# A Nanobody Against Bleomycin Resistance Protein

The starting design is a nanobody that rests its CDR2 and CDR3 loops against a bleomycin resistance protein from the Terrabacteria group. All structures and changes in binding described here come from computation, not measurement.

Target sequence: MAGIDFTSIAPIIPVRDLDVALARYRQLGFDARAYQGPNRYGFVDRGRASIHLAEWAEHDPLSTSSSVYLYVTDADALYAEWQMVQARENLGGHLHSPHDTPYGLREFAYVDPDGTLHRVGSPLARR

Starting nanobody: QVQLVESGGGVVQTGDSLMLSCTVSGHTSSIYAMGWFRQTPRKQREFVAAIRWSDGSTIYGNSVKGRFTVSRDNAKNMVYLRMNSLKPEDTAVYFCAVGKLSGAGLRREDLYAYWGQGTQVTVSS

Co-folded model of the target and the binder:
Amino acid sequence: MAGIDFTSIAPIIPVRDLDVALARYRQLGFDARAYQGPNRYGFVDRGRASIHLAEWAEHDPLSTSSSVYLYVTDADALYAEWQMVQARENLGGHLHSPHDTPYGLREFAYVDPDGTLHRVGSPLARR
Amino acid sequence: QVQLVESGGGVVQTGDSLMLSCTVSGHTSSIYAMGWFRQTPRKQREFVAAIRWSDGSTIYGNSVKGRFTVSRDNAKNMVYLRMNSLKPEDTAVYFCAVGKLSGAGLRREDLYAYWGQGTQVTVSS
């Protein structure tokens, strides 16, 4: 049976203020742009990673379950990049340092001010 | 390494109040949040309540909002769950948990790193 190939996926995450969130993703090295239609919606891309943003003014960071997993080639290198952004530009949110996981990834986390958890992992280096 | 011990569980009647305590020991210097969860035999673990350590902000599960109150004692590294107007549906094993991931939402059980053994609460009709 000839299958239909899934070509990509883009999680849609809530943000309280679209323009603020787009600016933050630009600080993190993403290409970030607003939808040019009537809806408050954004597109955020870096390499093959795509995220969409939906503005929701009543979104509650304390109660959210919003999260994504970003597979990258080198989690330590990306962490260092984002750490410099935080130091230089007061990124906002919380950046958590990398650690080795039992599931074979070197992983760090960034929780943005809207409460979205970005887990970032790369293949664990041979011990 | 954090250890959690719940206490205060027991058998009570519908309409009663009960207070659970959770004592946190070990490496407590980076606690972000304390949460209460509950488990019945036939259901997934349910979020009950949580408190953010830095400012005391609280959030409650819909089924307990207005009846339960979470509070903390930072000096003693303790958190409490006062349960009022108890119903048979509140019968469960209650767990306290510690989250250390700053900024994270408080409802997701997978974001809590350390868990207690649980204490049984039974509400008879």

Residues are numbered sequentially along each chain, not by an antibody scheme. The binder's Arg52, Ile59 and Leu106 gather around Leu62 on a short target helix, while Ile59 and Arg107 touch the adjacent Ser63. Binder Arg108 hydrogen-bonds to target Ser65 and Ser67. Binder Leu101, Ser102 and Leu111 meet the target strands bearing His94, His96, Val111 and Leu117.

Each design is made from the best so far, called the baseline, and compared with it.

## 1. I59N + R108H

This design underperforms the starting nanobody by a wide margin in silico. No reliable pose emerges. Asparagine puts a polar amide where Ile59 meets target Leu62, and histidine is probably too short to reproduce Arg108's hydrogen bonds to target Ser67 and the Ser65 backbone. Either could be responsible, and neither is kept.

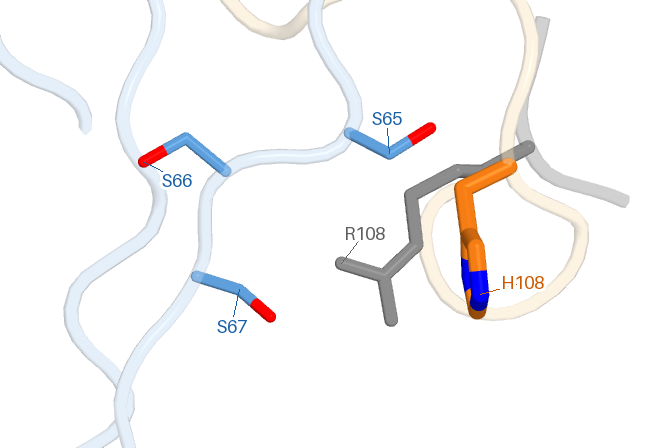
R108H beside target Ser65, Ser66 and Ser67, with the old side chain gray, the new one orange and target residues blue. Here and below, any dashes link polar atoms that lie close in one sampled model; some don't hold up in repeat predictions, and the text doesn't count them.

## 2. I59V + S102D

In silico, this pair far outperforms the baseline. Val59, in CDR2, retains the hydrophobic contact with target Leu62 but gives up Ser63. Asp102, in CDR3, preserves the packing on target His94 and the backbone hydrogen bond to His96, and adds packing against His96. The smaller valine may fit the helix better, but the contributions cannot be separated. Both mutations enter the baseline.

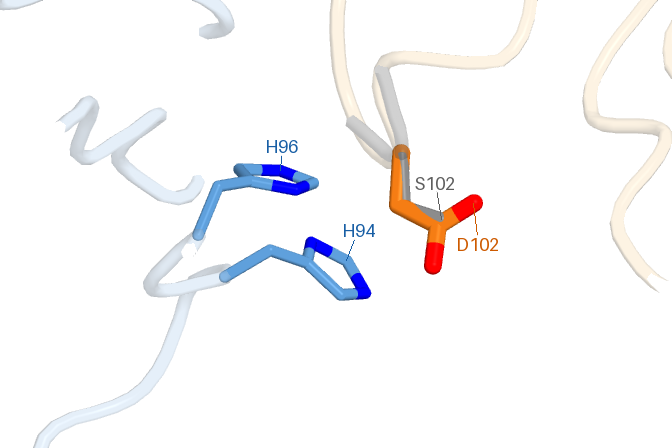
S102D beside target His94 and His96.

## 3. D102S + E109V

The design underperforms in silico and is set aside. Restoring serine removes the extra packing on target His96 while preserving the backbone hydrogen bond. Binder position 109 has no persistent target contact as either residue, so any effect of valine is probably indirect, perhaps through the shape of CDR3.

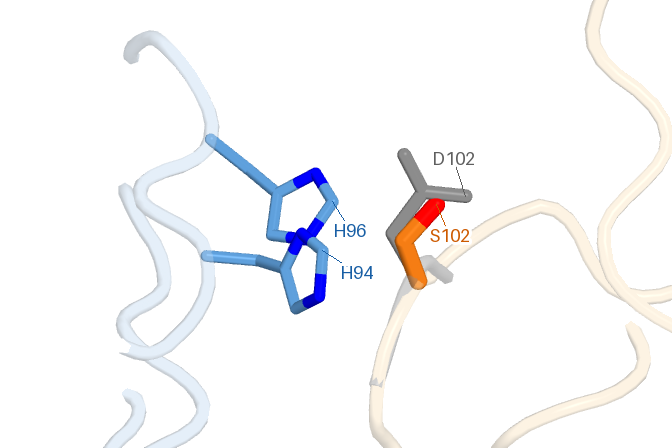
D102S next to target His94 and His96.

## 4. R52G + G105M

Together these mutations underperform severely in silico. The binder's placement becomes uncertain. Glycine removes the Arg52 side chain that lies against target Leu62. Methionine adds bulk where Gly105 grazes target Pro61, Leu62, Thr64 and Gly115, and there may be no room for it. The baseline stands.

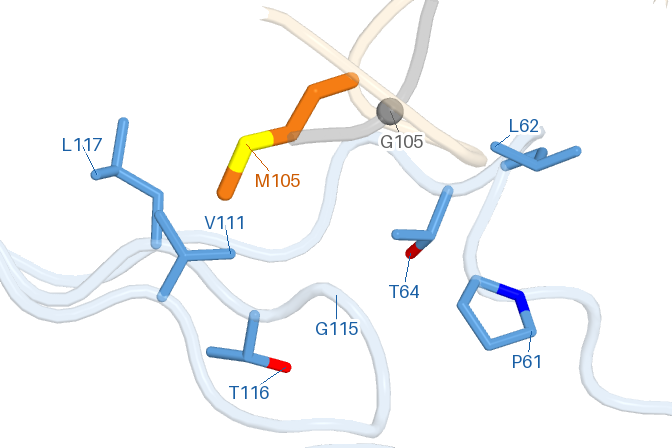
G105M overlaid on the baseline pose, near target Pro61, Leu62, Thr64 and Gly115.

## 5. R52N + G103S

This combination also greatly underperforms in silico and is dropped. Without a dependable pose, only the old contacts offer clues. Asparagine lacks the long aliphatic stretch that arginine can lay against target Leu62. Binder Gly103 skims target His94, Val111 and Gly115, so even serine might crowd the surface or restrict the loop's backbone.

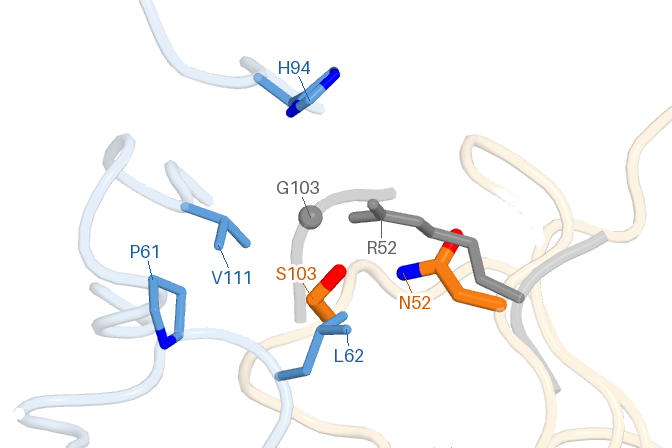
G103S and R52N overlaid on the baseline pose, with target Pro61, Leu62, His94 and Val111.

## 6. S57T + L106I

The baseline far outperforms this design in silico and stays in place. The variant finds no convincing orientation. Binder Ser57 only brushes target Leu62, whereas Leu106 both packs against it and forms a backbone-to-backbone hydrogen bond with it. Isoleucine branches closer to the main chain, which could upset that arrangement despite its similar hydrophobicity.

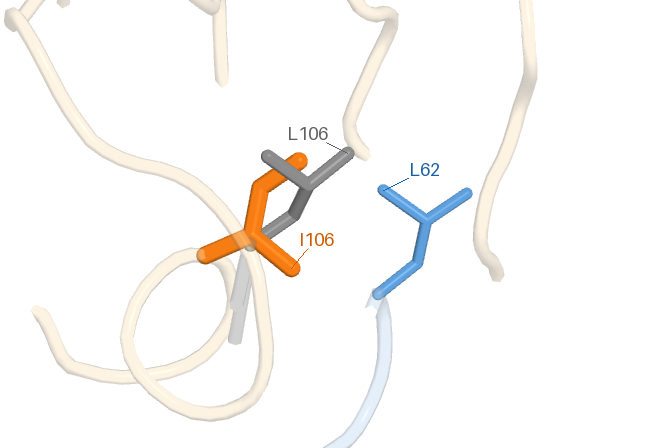
L106I superimposed on the baseline pose beside target Leu62.

## 7. S57V + D102Y

These mutations underperform heavily in silico and are discarded. The complex cannot be modelled with confidence. Tyrosine's ring may be too large for the place Asp102 occupies against target His94 and His96. Valine, meanwhile, replaces a small polar residue at the edge of target Leu62, with unknown effect.

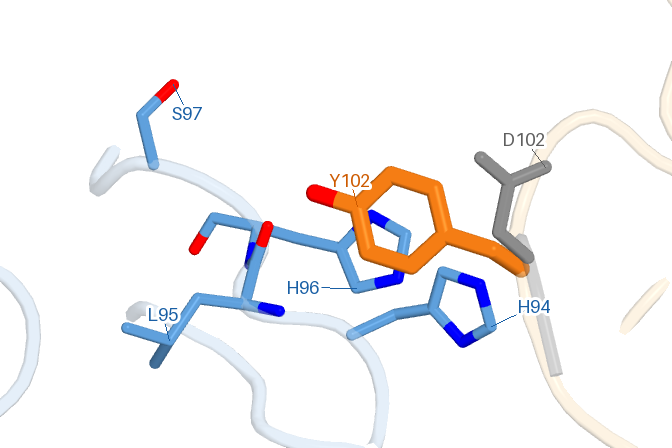
D102Y placed on the baseline pose, alongside target His94, Leu95, His96 and Ser97.

## 8. D102H + L106A

In silico the pair underperforms by a large margin, leaving the baseline unchanged. No trustworthy pose results. Alanine removes most of the side chain with which Leu106 covers target Leu62, and binder His102 may crowd the rings of target His94 and His96. Both positions also make backbone hydrogen bonds that altered packing could strain.

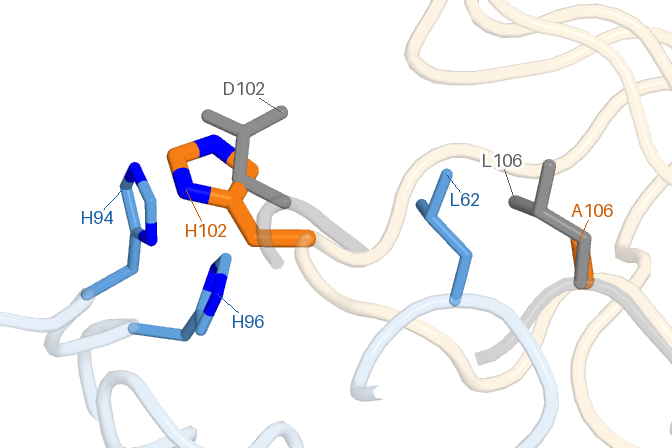
D102H and L106A overlaid on the baseline pose, with target Leu62, His94 and His96.

## 9. L106G + R107N

This design sharply underperforms in silico and is not retained. Its docking is uncertain. The mutations remove or shorten neighboring CDR3 side chains that rest on target Leu62 and Ser63. Glycine may also loosen the backbone that hydrogen-bonds to this helix.

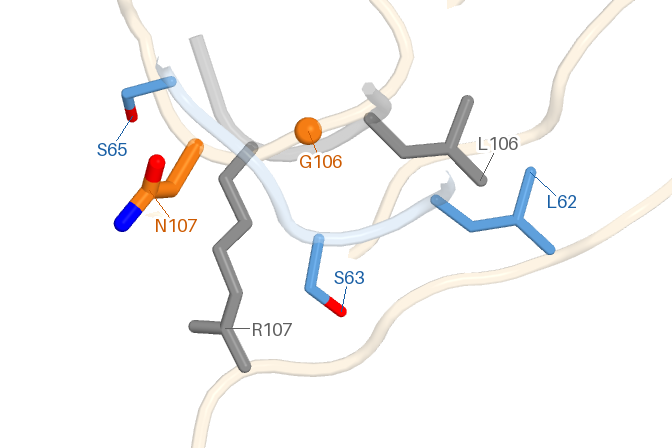
R107N and L106G near target Leu62, Ser63 and Ser65.

## 10. G99Q + D102S

This design outperforms the baseline in silico. Ser102 gives up packing on target His96 but keeps the backbone hydrogen bond and the His94 contact. Binder position 99, in CDR3, makes no lasting target contact before or after, so the contacts do not explain the gain. Replacing a flexible glycine might steady the loop, although that mutation is not tested alone. The baseline now carries Val59, Gln99 and the original Ser102.

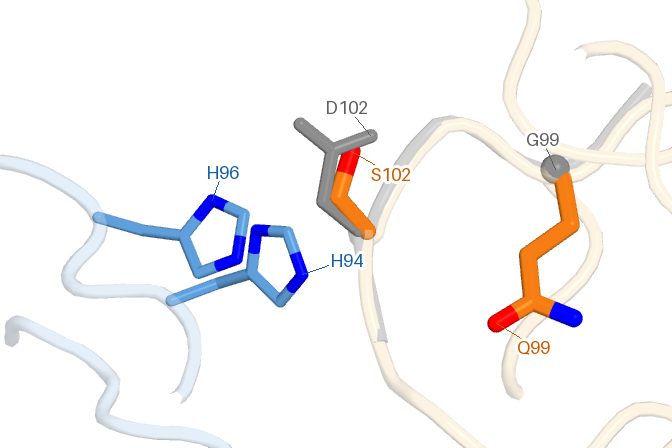
D102S and G99Q, shown with target His94 and His96.

## 11. V59T + S102D

Against the new baseline, this pair greatly underperforms in silico. Threonine resembles valine in shape but swaps a methyl for a hydroxyl, and it only grazes target Leu62 and Ser63. Asp102 gains a hydrogen bond to target His94. Elsewhere, binder Ser57 settles against Leu62, and binder Ala104 takes over from Leu101 in touching target Val111. The lost hydrophobic packing plausibly outweighs these gains, and aspartate at 102 is evidently no guarantee of improvement. Neither mutation is kept.

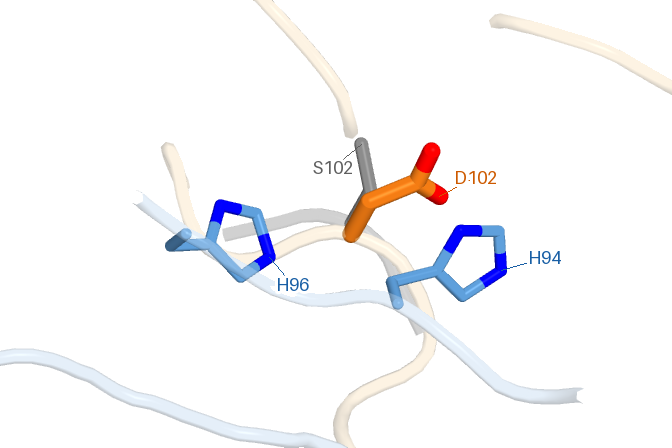
S102D with target His94 and His96.

## 12. S57T + L101I

The result underperforms in silico, so the baseline holds. Thr57 now packs against target Leu62, and binder Arg107 gains a hydrogen bond to target Ser63. Ile101, however, keeps only target His96, losing Val111 and Leu117. Leucine's more distant branch point seems better suited to reaching this hydrophobic patch, and the added helix contacts apparently do not compensate.

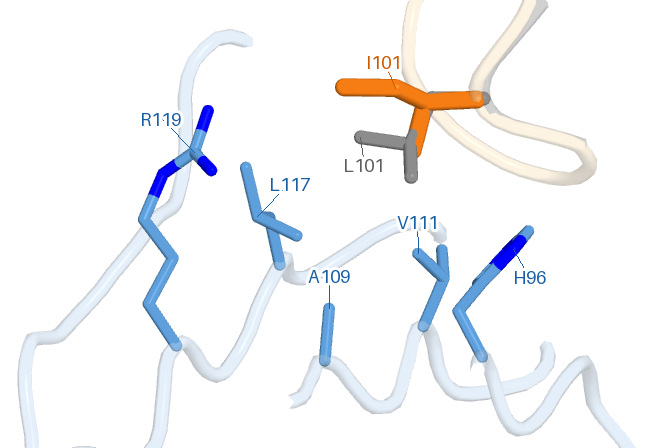
L101I among target His96, Ala109, Val111, Leu117 and Arg119.

## 13. S102I + R108K

These substitutions underperform drastically in silico and are rejected. No well-defined complex emerges. Lysine preserves Arg108's charge but lacks the branched guanidinium group that probably lets it bridge target Ser65 and Ser67. Isoleucine at 102 adds bulk beside the backbone hydrogen bond to target His96.

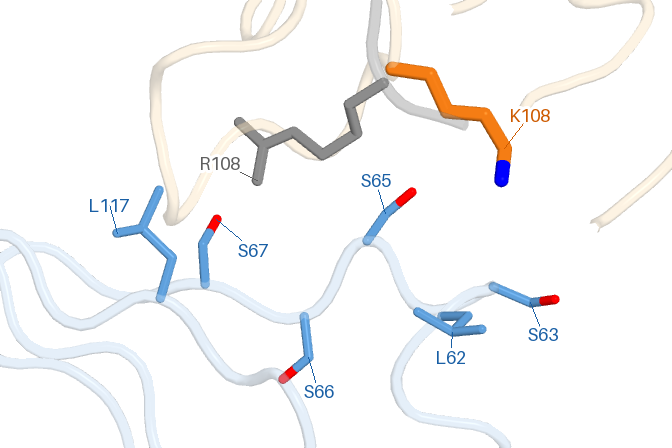
R108K laid onto the baseline pose, near target Ser65, Ser66 and Ser67.

## 14. S102N + A104I

In silico, the baseline far outperforms this variant and is retained. The variant cannot be placed reliably. Binder Ala104 lightly touches target Pro61, Val111 and Gly115, and isoleucine may wedge the surfaces apart there. Asparagine at 102 could also alter the fit against target His94 and His96.

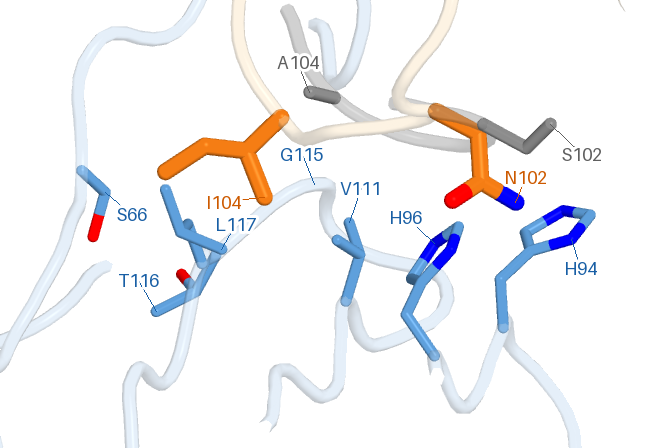
S102N and A104I overlaid on the baseline pose, near target His94, His96, Val111 and Gly115.

## 15. R52G + S57E

This pair of CDR2 mutations strongly underperforms in silico and is not carried forward. The pose is unresolved. Glycine again strips away the Arg52 contact with target Leu62, while glutamate brings a charge near that hydrophobic side chain. Every design that replaces Arg52 fares poorly, though always with a second mutation present.

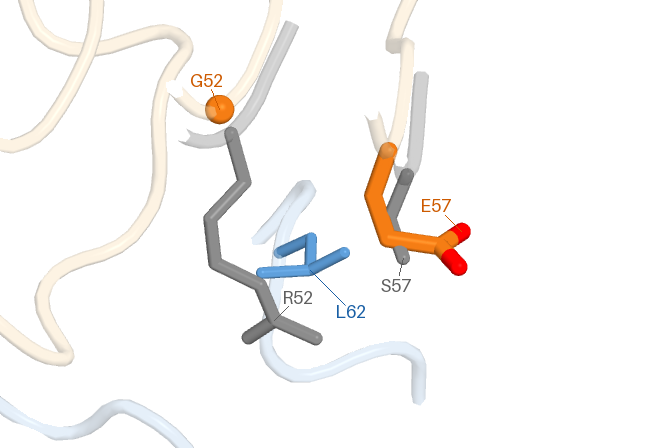
S57E and R52G beside target Leu62.

## What the target wants from a binder

The best overall is design 10, which differs from the start by I59V + G99Q. It far outperforms the starting nanobody in silico, and its interface is predicted with confidence.

Final nanobody: QVQLVESGGGVVQTGDSLMLSCTVSGHTSSIYAMGWFRQTPRKQREFVAAIRWSDGSTVYGNSVKGRFTVSRDNAKNMVYLRMNSLKPEDTAVYFCAVQKLSGAGLRREDLYAYWGQGTQVTVSS

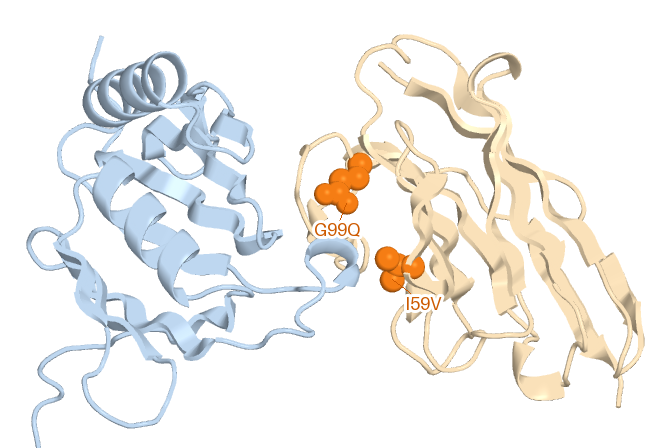
The final complex, with the target pale blue, the binder pale orange and the side chains changed by I59V + G99Q as orange spheres.

Because the mutations come in pairs, preferences at single positions remain inferences. Around target Leu62 and Ser63, the predictions favor close packing by the binder: a compact hydrophobic valine at 59, long arginines at 52 and 107, and Leu106 with its backbone hydrogen bond. At target Ser65 and Ser67, they favor the reach and hydrogen-bond donors of binder Arg108.

On the strands, they favor binder Leu101 spanning target His96, Val111 and Leu117, and a small polar residue at 102 beside the histidines. Serine and aspartate each appear there in an improved design, with serine accompanying Gln99 in the best.

The predictions disfavor added bulk at binder positions 102 to 105, polar residues at 59, and shortened side chains around target Leu62. Even conservative swaps at the main contacts, such as leucine to isoleucine or arginine to lysine, appear only in designs that underperform.